Designing a nanobody against UPF0235 protein THC_0056

The target is UPF0235 protein THC_0056 from Thermodesulfobacteriota: MLLKVKVKPSSGRDEILVFKEPDYMEISLRAKPENNEANLALCKFLARVFEKSVDAIKIIQGKTSKRKVLSIEGLTEAELKERFSR

The starting nanobody, numbered sequentially along its chain, is: QVQLVETGGGLVQAGGSLRLSCAASGSISSFYEMGWFRQAPGKEREFVATIRIRSGSTYYADSVKGRFTISRDNGKNMVYLQMHSLKPEDTAIYYCAAQHLGRGFGVGSFDYWGQGTQVTVSS

Predicted starting complex, target first:
Amino acid sequence: MLLKVKVKPSSGRDEILVFKEPDYMEISLRAKPENNEANLALCKFLARVFEKSVDAIKIIQGKTSKRKVLSIEGLTEAELKERFSR
Amino acid sequence: QVQLVETGGGLVQAGGSLRLSCAASGSISSFYEMGWFRQAPGKEREFVATIRIRSGSTYYADSVKGRFTISRDNGKNMVYLQMHSLKPEDTAIYYCAAQHLGRGFGVGSFDYWGQGTQVTVSS
Repeated sequence: MLLKVKVKPSSGRDEILVFKEPDYMEISLRAKPENNEANLALCKFLARVFEKSVDAIKIIQGKTSKRKVLSIEGLTEAELKERFSR
Repeated sequence: QVQLVETGGGLVQAGGSLRLSCAASGSISSFYEMGWFRQAPGKEREFVATIRIRSGSTYYADSVKGRFTISRDNGKNMVYLQMHSLKPEDTAIYYCAAQHLGRGFGVGSFDYWGQGTQVTVSS
């Protein structure tokens, strides 16, 4: 699926701050935002969250922006709703 | 109101082994992830190992990989930390922790904490 992500500066931890159905998250990262280090950190963090390999997660838009679109293999909108919606 | 209680801490010589147990007062199946954190004197509480309750997937700090094994028994509402090849640097209070959502993996992402059990490794 495609996941829209806004990356925010963090005070010291990687965390999902906001989930908006069906496909939007705001995520804080300890890594510096808007560079390749933050991009790798984002993919590693989400791979752990979703129990996927890092290779299943690709940034397809916004590699130099805090607003990104990610392709995540094997993830569904129903799975996100079940786990993070309320 | 789930409560977590750690047991199995103690004094052990370097190279020795200990098994920590965490008993939950309710079903652990409602948690996304449980694990162990530790705090040495004068240091911040740090990640040791976690386990995803449904899948059984495990995660370890680099400093303990190959020496420590986390496991769970969902039927008994227990999580375990088997520690081998203990070093003086492993001396700390060990805390059991749990979270429902898995929005993060640091100390601040875990909502439920035990009171801790002391592990002391003598040289």

Every structure and binding outcome described here is a computed prediction, not a measurement.

Round 1. The swap is F to Q at position 105, in the binder's CDR3. The starting design has no reliable placement on the target, so the contacts of F105 are unknown. Relative to the start, predicted binding deteriorates. The variant cannot be placed either, so no contacts explain the drop.

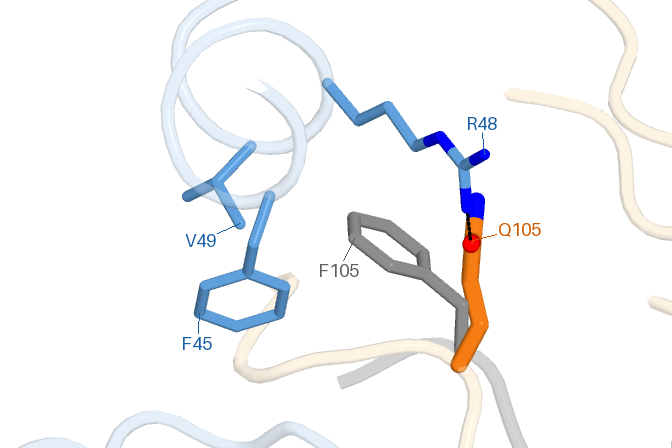
F to Q at position 105 near target F45, R48 and V49, with the old side chain gray, the new one orange and target residues blue. Here and below, any dashes link polar atoms that lie close in one sampled model; the description keeps to bonds found in a majority of the models.

Round 2. Were the binder to take on L to K at position 101, another CDR3 residue with unknown contacts, the predicted result would be improved binding. The complex now has a defined arrangement: K101 hydrogen-bonds through its backbone to target R83 and also bonds to the backbone of target R86. Lysine's long, polar-tipped side chain may supply an anchor that leucine cannot. This design becomes the current lead.

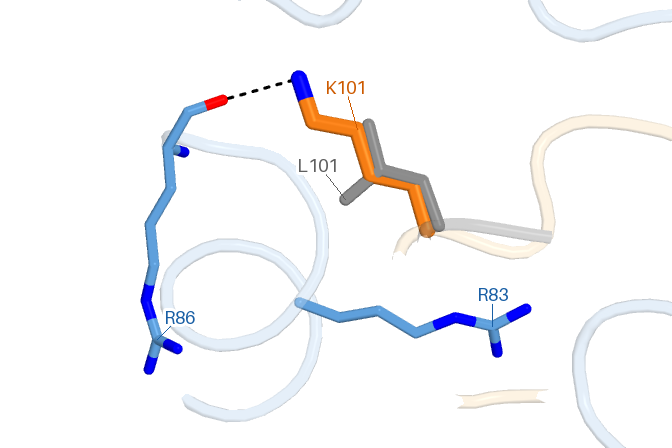
L to K at position 101, with target R83 and R86.

Round 3. The swap is F to R at position 105, whose ring rests against target helix residues F45, R48 and V49 in the current lead. For this variant, we'd expect much weaker binding. It has no dependable placement, probably because a positive charge suits neither the nonpolar patch nor the neighboring target R48.

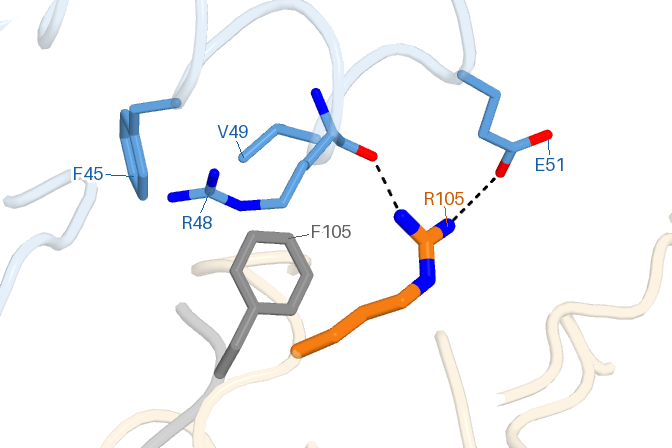
F to R at position 105, with target F45, R48, V49 and E51.

Round 4. E to S at position 33 comes with R to Q at position 103. In CDR1, E33 only grazes target R48. In CDR3, R103 forms a backbone-to-backbone hydrogen bond with target I16, lies against target I16 and F84, and bonds to the F84 backbone. Given both swaps, the binder is expected to bind far worse. No clear arrangement emerges. Arginine's reach may matter, but the two effects cannot be separated.

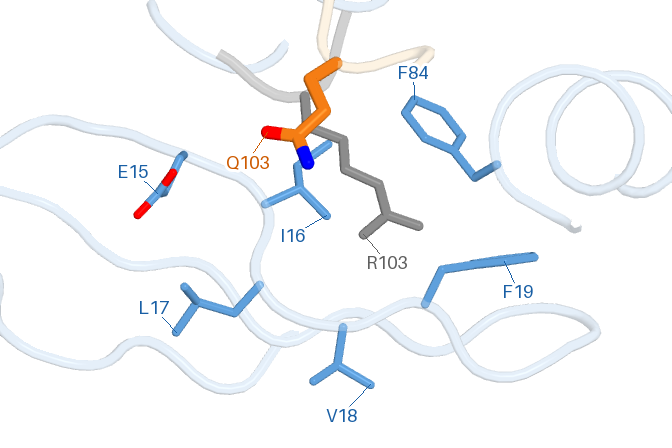
R to Q at position 103, with target residues including I16 and F84.

Round 5. S to H at position 55 and S to R at position 57 replace CDR2 serines that each hydrogen-bond to target E51. The pair leaves the predicted hold looser than the current lead's. The new contacts are uncertain, though larger side chains may fit poorly where small hydroxyls meet the carboxylate.

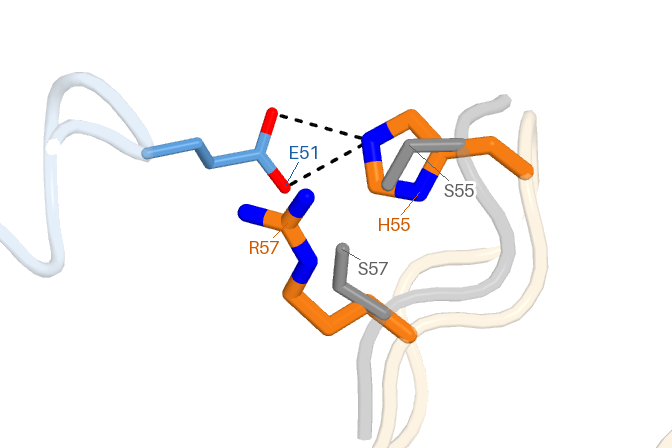
S to H at position 55 and S to R at position 57, with target E51.

Round 6. Under evaluation is Y to E at position 59, where the CDR2 tyrosine leans on target R48. The result is a looser predicted binder, with no settled position. Although glutamate could in principle pair with arginine, target R48 seems to favor a flat ring here.

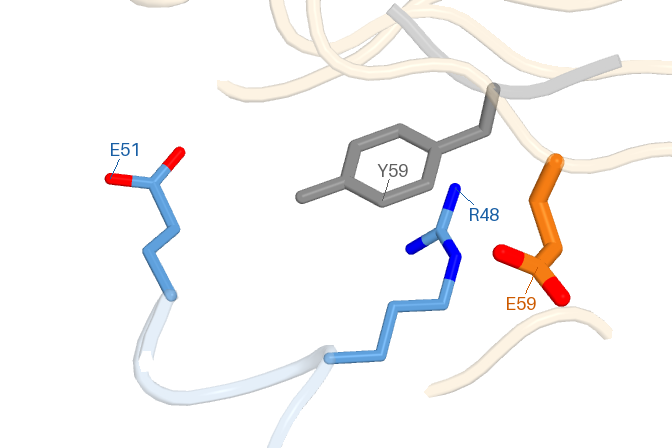
Y to E at position 59, with target R48 and E51.

Round 7. The swaps are Y to D at position 32 and G to R at position 102. In CDR1, Y32 hydrogen-bonds to the target V49 backbone and to target R83, which it also lies against. The G102 backbone bonds to that same arginine. Predicted binding deteriorates, and the placement becomes unreliable. Repulsion between the new arginine and target R83 is plausible, but neither swap is tested alone.

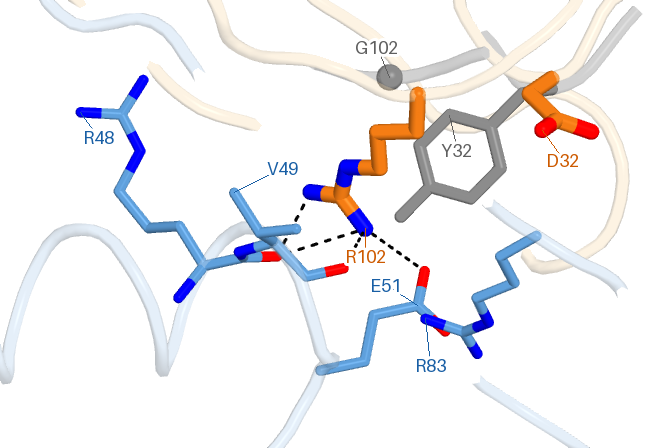
G to R at position 102 and Y to D at position 32, with target R48, V49, E51 and R83.

Round 8. This round combines R to S at position 52, S to T at position 55 and R to Y at position 103. In CDR2, R52 lies against target E51, forms a salt bridge with it and bonds to the target R48 backbone, despite the nearby positive charges of target R48 and R83. S55 bonds to target E51, and R103 engages target I16 and F84. Were the binder to take on all three, we'd predict weaker binding. No trustworthy arrangement remains, and any of the swaps could be responsible.

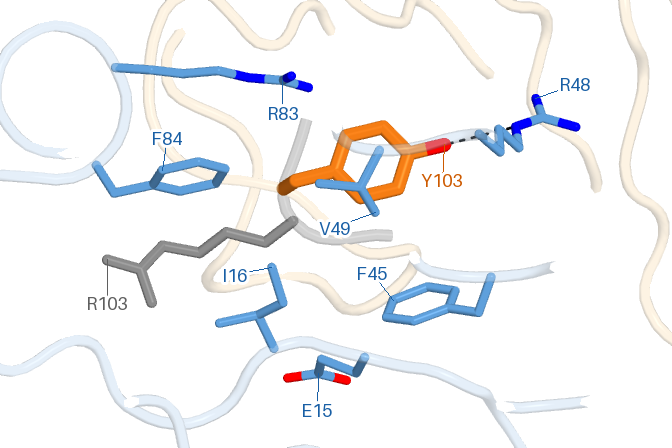
R to Y at position 103, with target residues including I16, R83 and F84.

Round 9. R to I at position 52 replaces the arginine that pairs with target E51 and bonds to the target R48 backbone. We'd expect binding on par with the current lead's. I52 still rests on target E51, and binder E33 gains a salt bridge to target R48. That gain, with less charge repulsion, may offset the lost bonds. The swap is not kept.

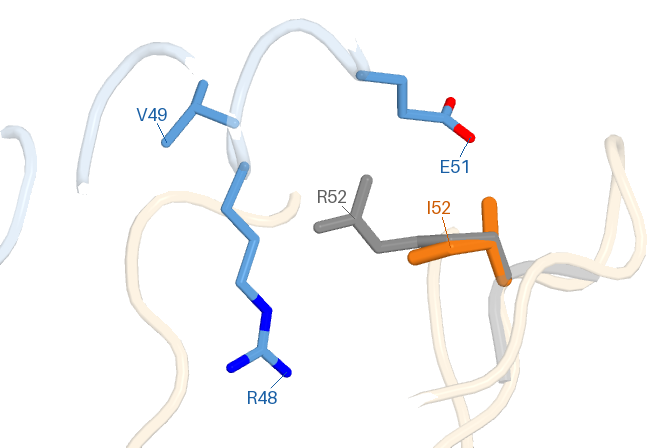
R to I at position 52, with target R48, V49 and E51.

Round 10. The swaps are R to G at position 52, Y to R at position 59 and R to I at position 103. R52 engages target E51 and R48, Y59 rests on target R48, and R103 meets target I16 and F84. With these swaps, the binder is predicted to bind far worse. It cannot be placed reliably, perhaps because CDR2 and CDR3 lose support together.

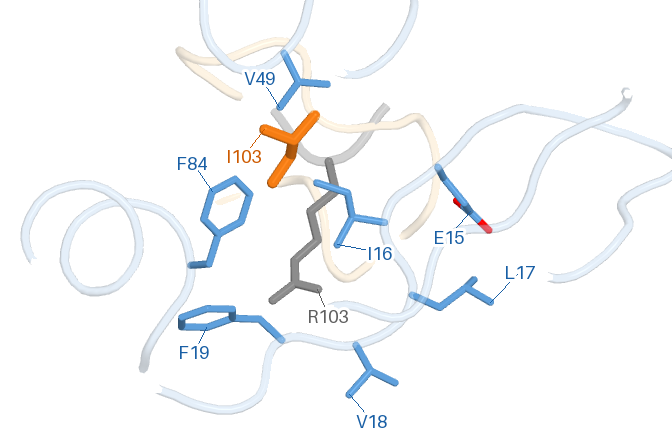
R to I at position 103, with target residues including I16, V49 and F84.

Round 11. Y to F at position 59 alters the ring on target R48, while G to M at position 102 replaces the glycine whose backbone bonds to target R83. Together they leave the predicted hold about as it was. F59 keeps the ring contact, and M102 settles against target V49 and F84. Binder R52 gains a bond to the target V49 backbone and eases away from the charge of target R48, while binder R54 forms a salt bridge with target E82. However, binder positions 32, 101 and 102 lose hydrogen bonds to target R83. Gains and losses seem to cancel, and the current lead stays.

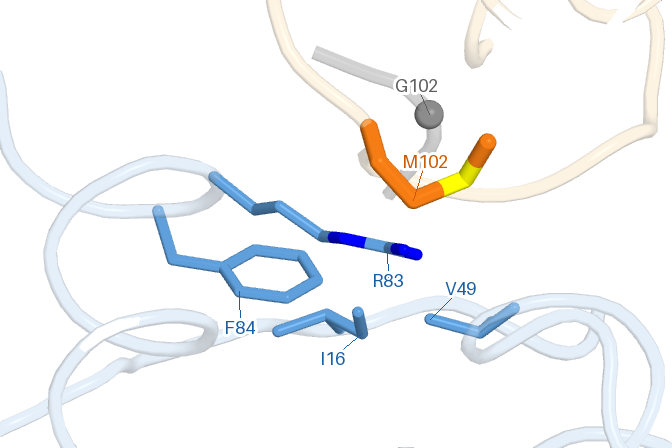
G to M at position 102, with target I16, V49, R83 and F84.

Round 12. Now Y to F at position 59 accompanies G to L at position 102, with the old residues again touching target R48 and R83, respectively. The result is a tighter predicted binder. F59 stays on target R48, L102 covers target V49 and F84, and binder R52 changes its contacts as in round 11. The binder's G108 backbone gains a bond to target R13, while binder Y32 loses its hydrogen bonds. Only position 102 differs from round 11, so leucine appears to fit better than methionine, perhaps because binder K101 keeps its bond to target R83. Both swaps carry forward.

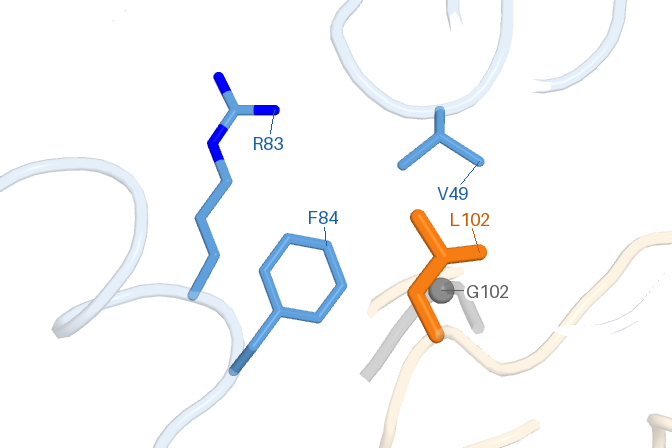
G to L at position 102, with target V49, R83 and F84.

Round 13. The swaps are Y to E at position 32, which now only brushes target E82 and R83, and F to Y at position 59, which rests on target R48. Relative to the current lead, predicted binding improves. Y59 keeps the ring contact and E32 has no lasting target partner, so contacts do not explain the gain. Negative charge might help near this arginine-rich surface. Both swaps are kept.

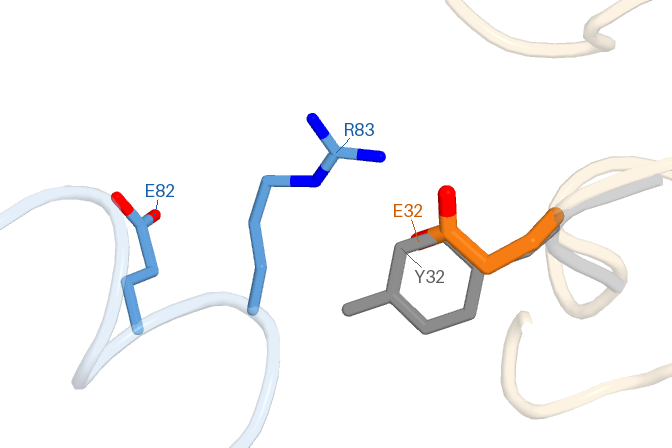
Y to E at position 32, with target E82 and R83.

Round 14. F to M at position 105 replaces the ring lying on target F45, R48 and V49. Were the binder to take it on, the predicted result would be a large loss of binding. The variant has no settled placement. Since glutamine and arginine also fare poorly here, the patch probably needs the ring's broad, rigid shape as well as its nonpolar character.

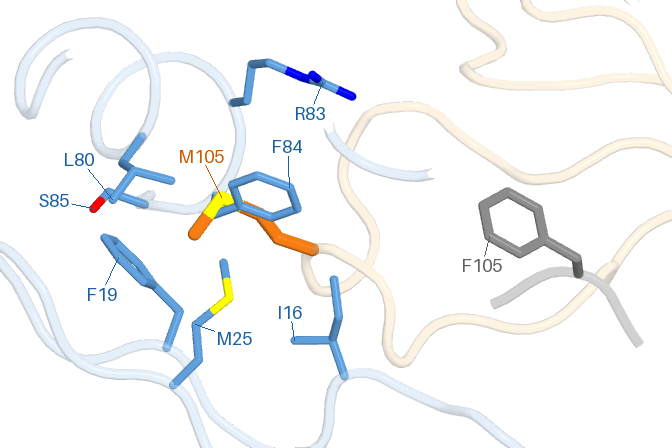
F to M at position 105, overlaid on the earlier design's pose, with target residues including I16, F19, R83 and F84.

Round 15. R to S at position 52 removes the side chain that lies against target E51, pairs with its charge and bonds to the target R48 and V49 backbones. We'd expect binding to be much weaker than the current lead's. The new contacts cannot be assigned. Isoleucine is tolerated in an earlier design, which suggests that serine lacks the bulk to compensate for the lost bonds.

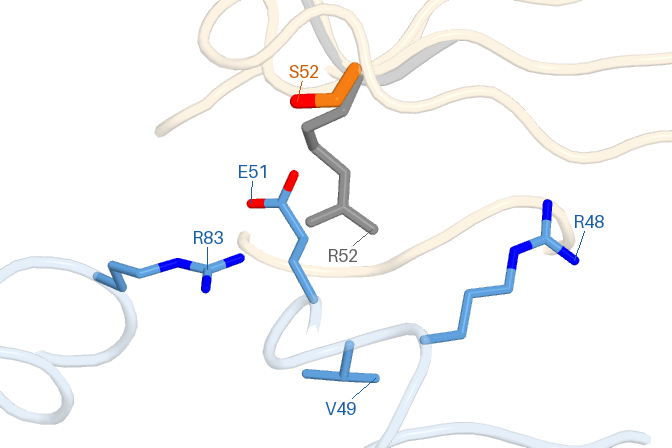
R to S at position 52, overlaid on the earlier design's pose, with target R48, V49, E51 and R83.

Round 16. The swaps are S to G at position 57, H to R at position 100 and L to I at position 102. S57 bonds to target E51, H100 has no consistent target contact, and L102 rests on target V49. Given all three, the binder is predicted to bind better. G57 only skims target E51, R100 finds no steady partner, and I102 stays on target V49. Binder K101 gains contact with target F84 and a bond to the target S85 backbone, so CDR3 may sit more snugly. No single swap can be credited, and all carry forward.

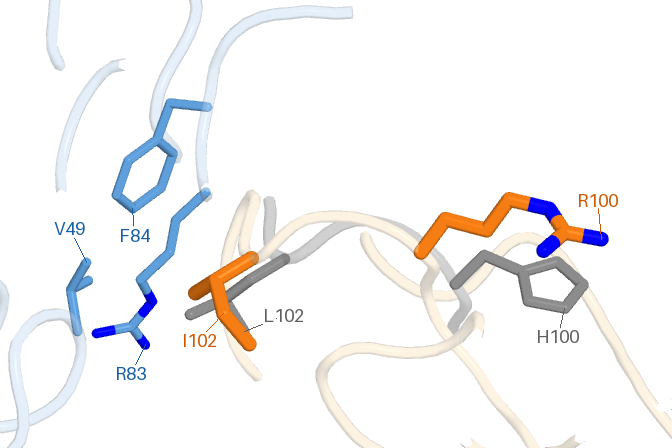
L to I at position 102 and H to R at position 100, with target V49, R83 and F84.

Round 17. R to K at position 52 replaces the arginine holding target E51 and the target R48 and V49 backbones, while Y to W at position 59 enlarges the ring on target R48. The pair leaves the predicted hold far looser. K52 still touches target E51 and bonds to the R48 backbone, but lacks the salt bridge and the V49 bond. W59 stays on target R48, and binder K101 no longer lies against target R86. Lysine may be unable to reproduce arginine's spread of bonds, or tryptophan may shift the binder.

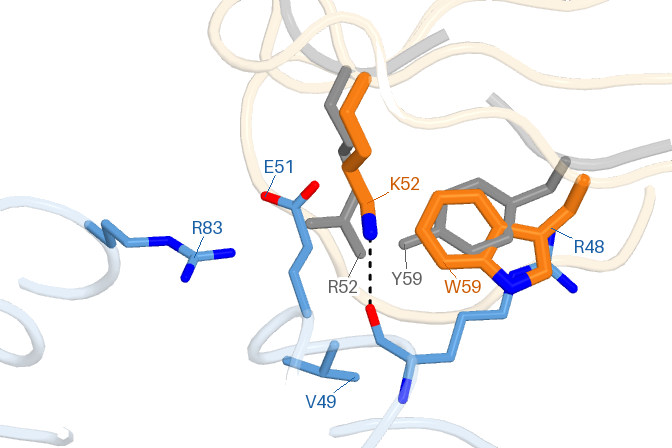
R to K at position 52 and Y to W at position 59, with target R48, V49, E51 and R83.

The best design overall comes from round 16: QVQLVETGGGLVQAGGSLRLSCAASGSISSFEEMGWFRQAPGKEREFVATIRIRSGGTYYADSVKGRFTISRDNGKNMVYLQMHSLKPEDTAIYYCAAQRKIRGFGVGSFDYWGQGTQVTVSS

It carries Y to E at position 32, S to G at position 57, H to R at position 100, L to K at position 101 and G to I at position 102. Its predicted binding is far better than the start's, and its modelled interface is moderately confident.

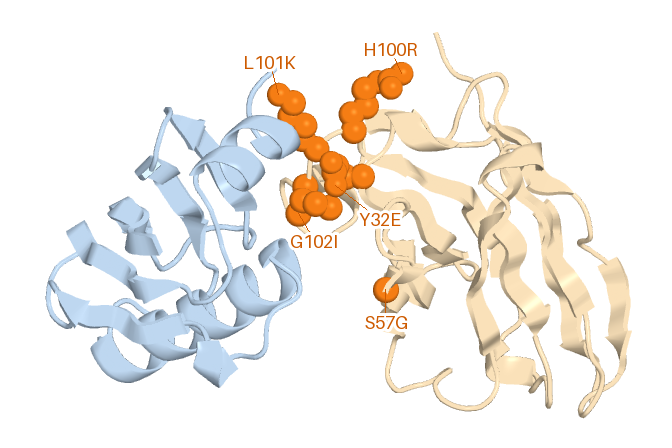
The final complex, with the target pale blue, the binder pale orange and side chains that differ from the start as orange spheres.

Against this target, the predictions favor an interface carried by CDR3 and CDR2. In CDR3, they favor phenylalanine at 105 on target F45, R48 and V49, a branched nonpolar residue at 102 on target V49, and lysine at 101 reaching target F84 through R86. Binder R103 pairs its backbone with target I16 and seems worth keeping, though it is never swapped alone.

In CDR2, they favor arginine at 52 and serine at 55 around target E51, with isoleucine at 52 tolerated in one setting. Tyrosine or phenylalanine at 59 suits target R48, and binder R54 supplies a salt bridge to target E82. The predictions argue against losing the ring at 105, shrinking 52 to serine, placing glutamate at 59, or combining lysine at 52 with tryptophan at 59.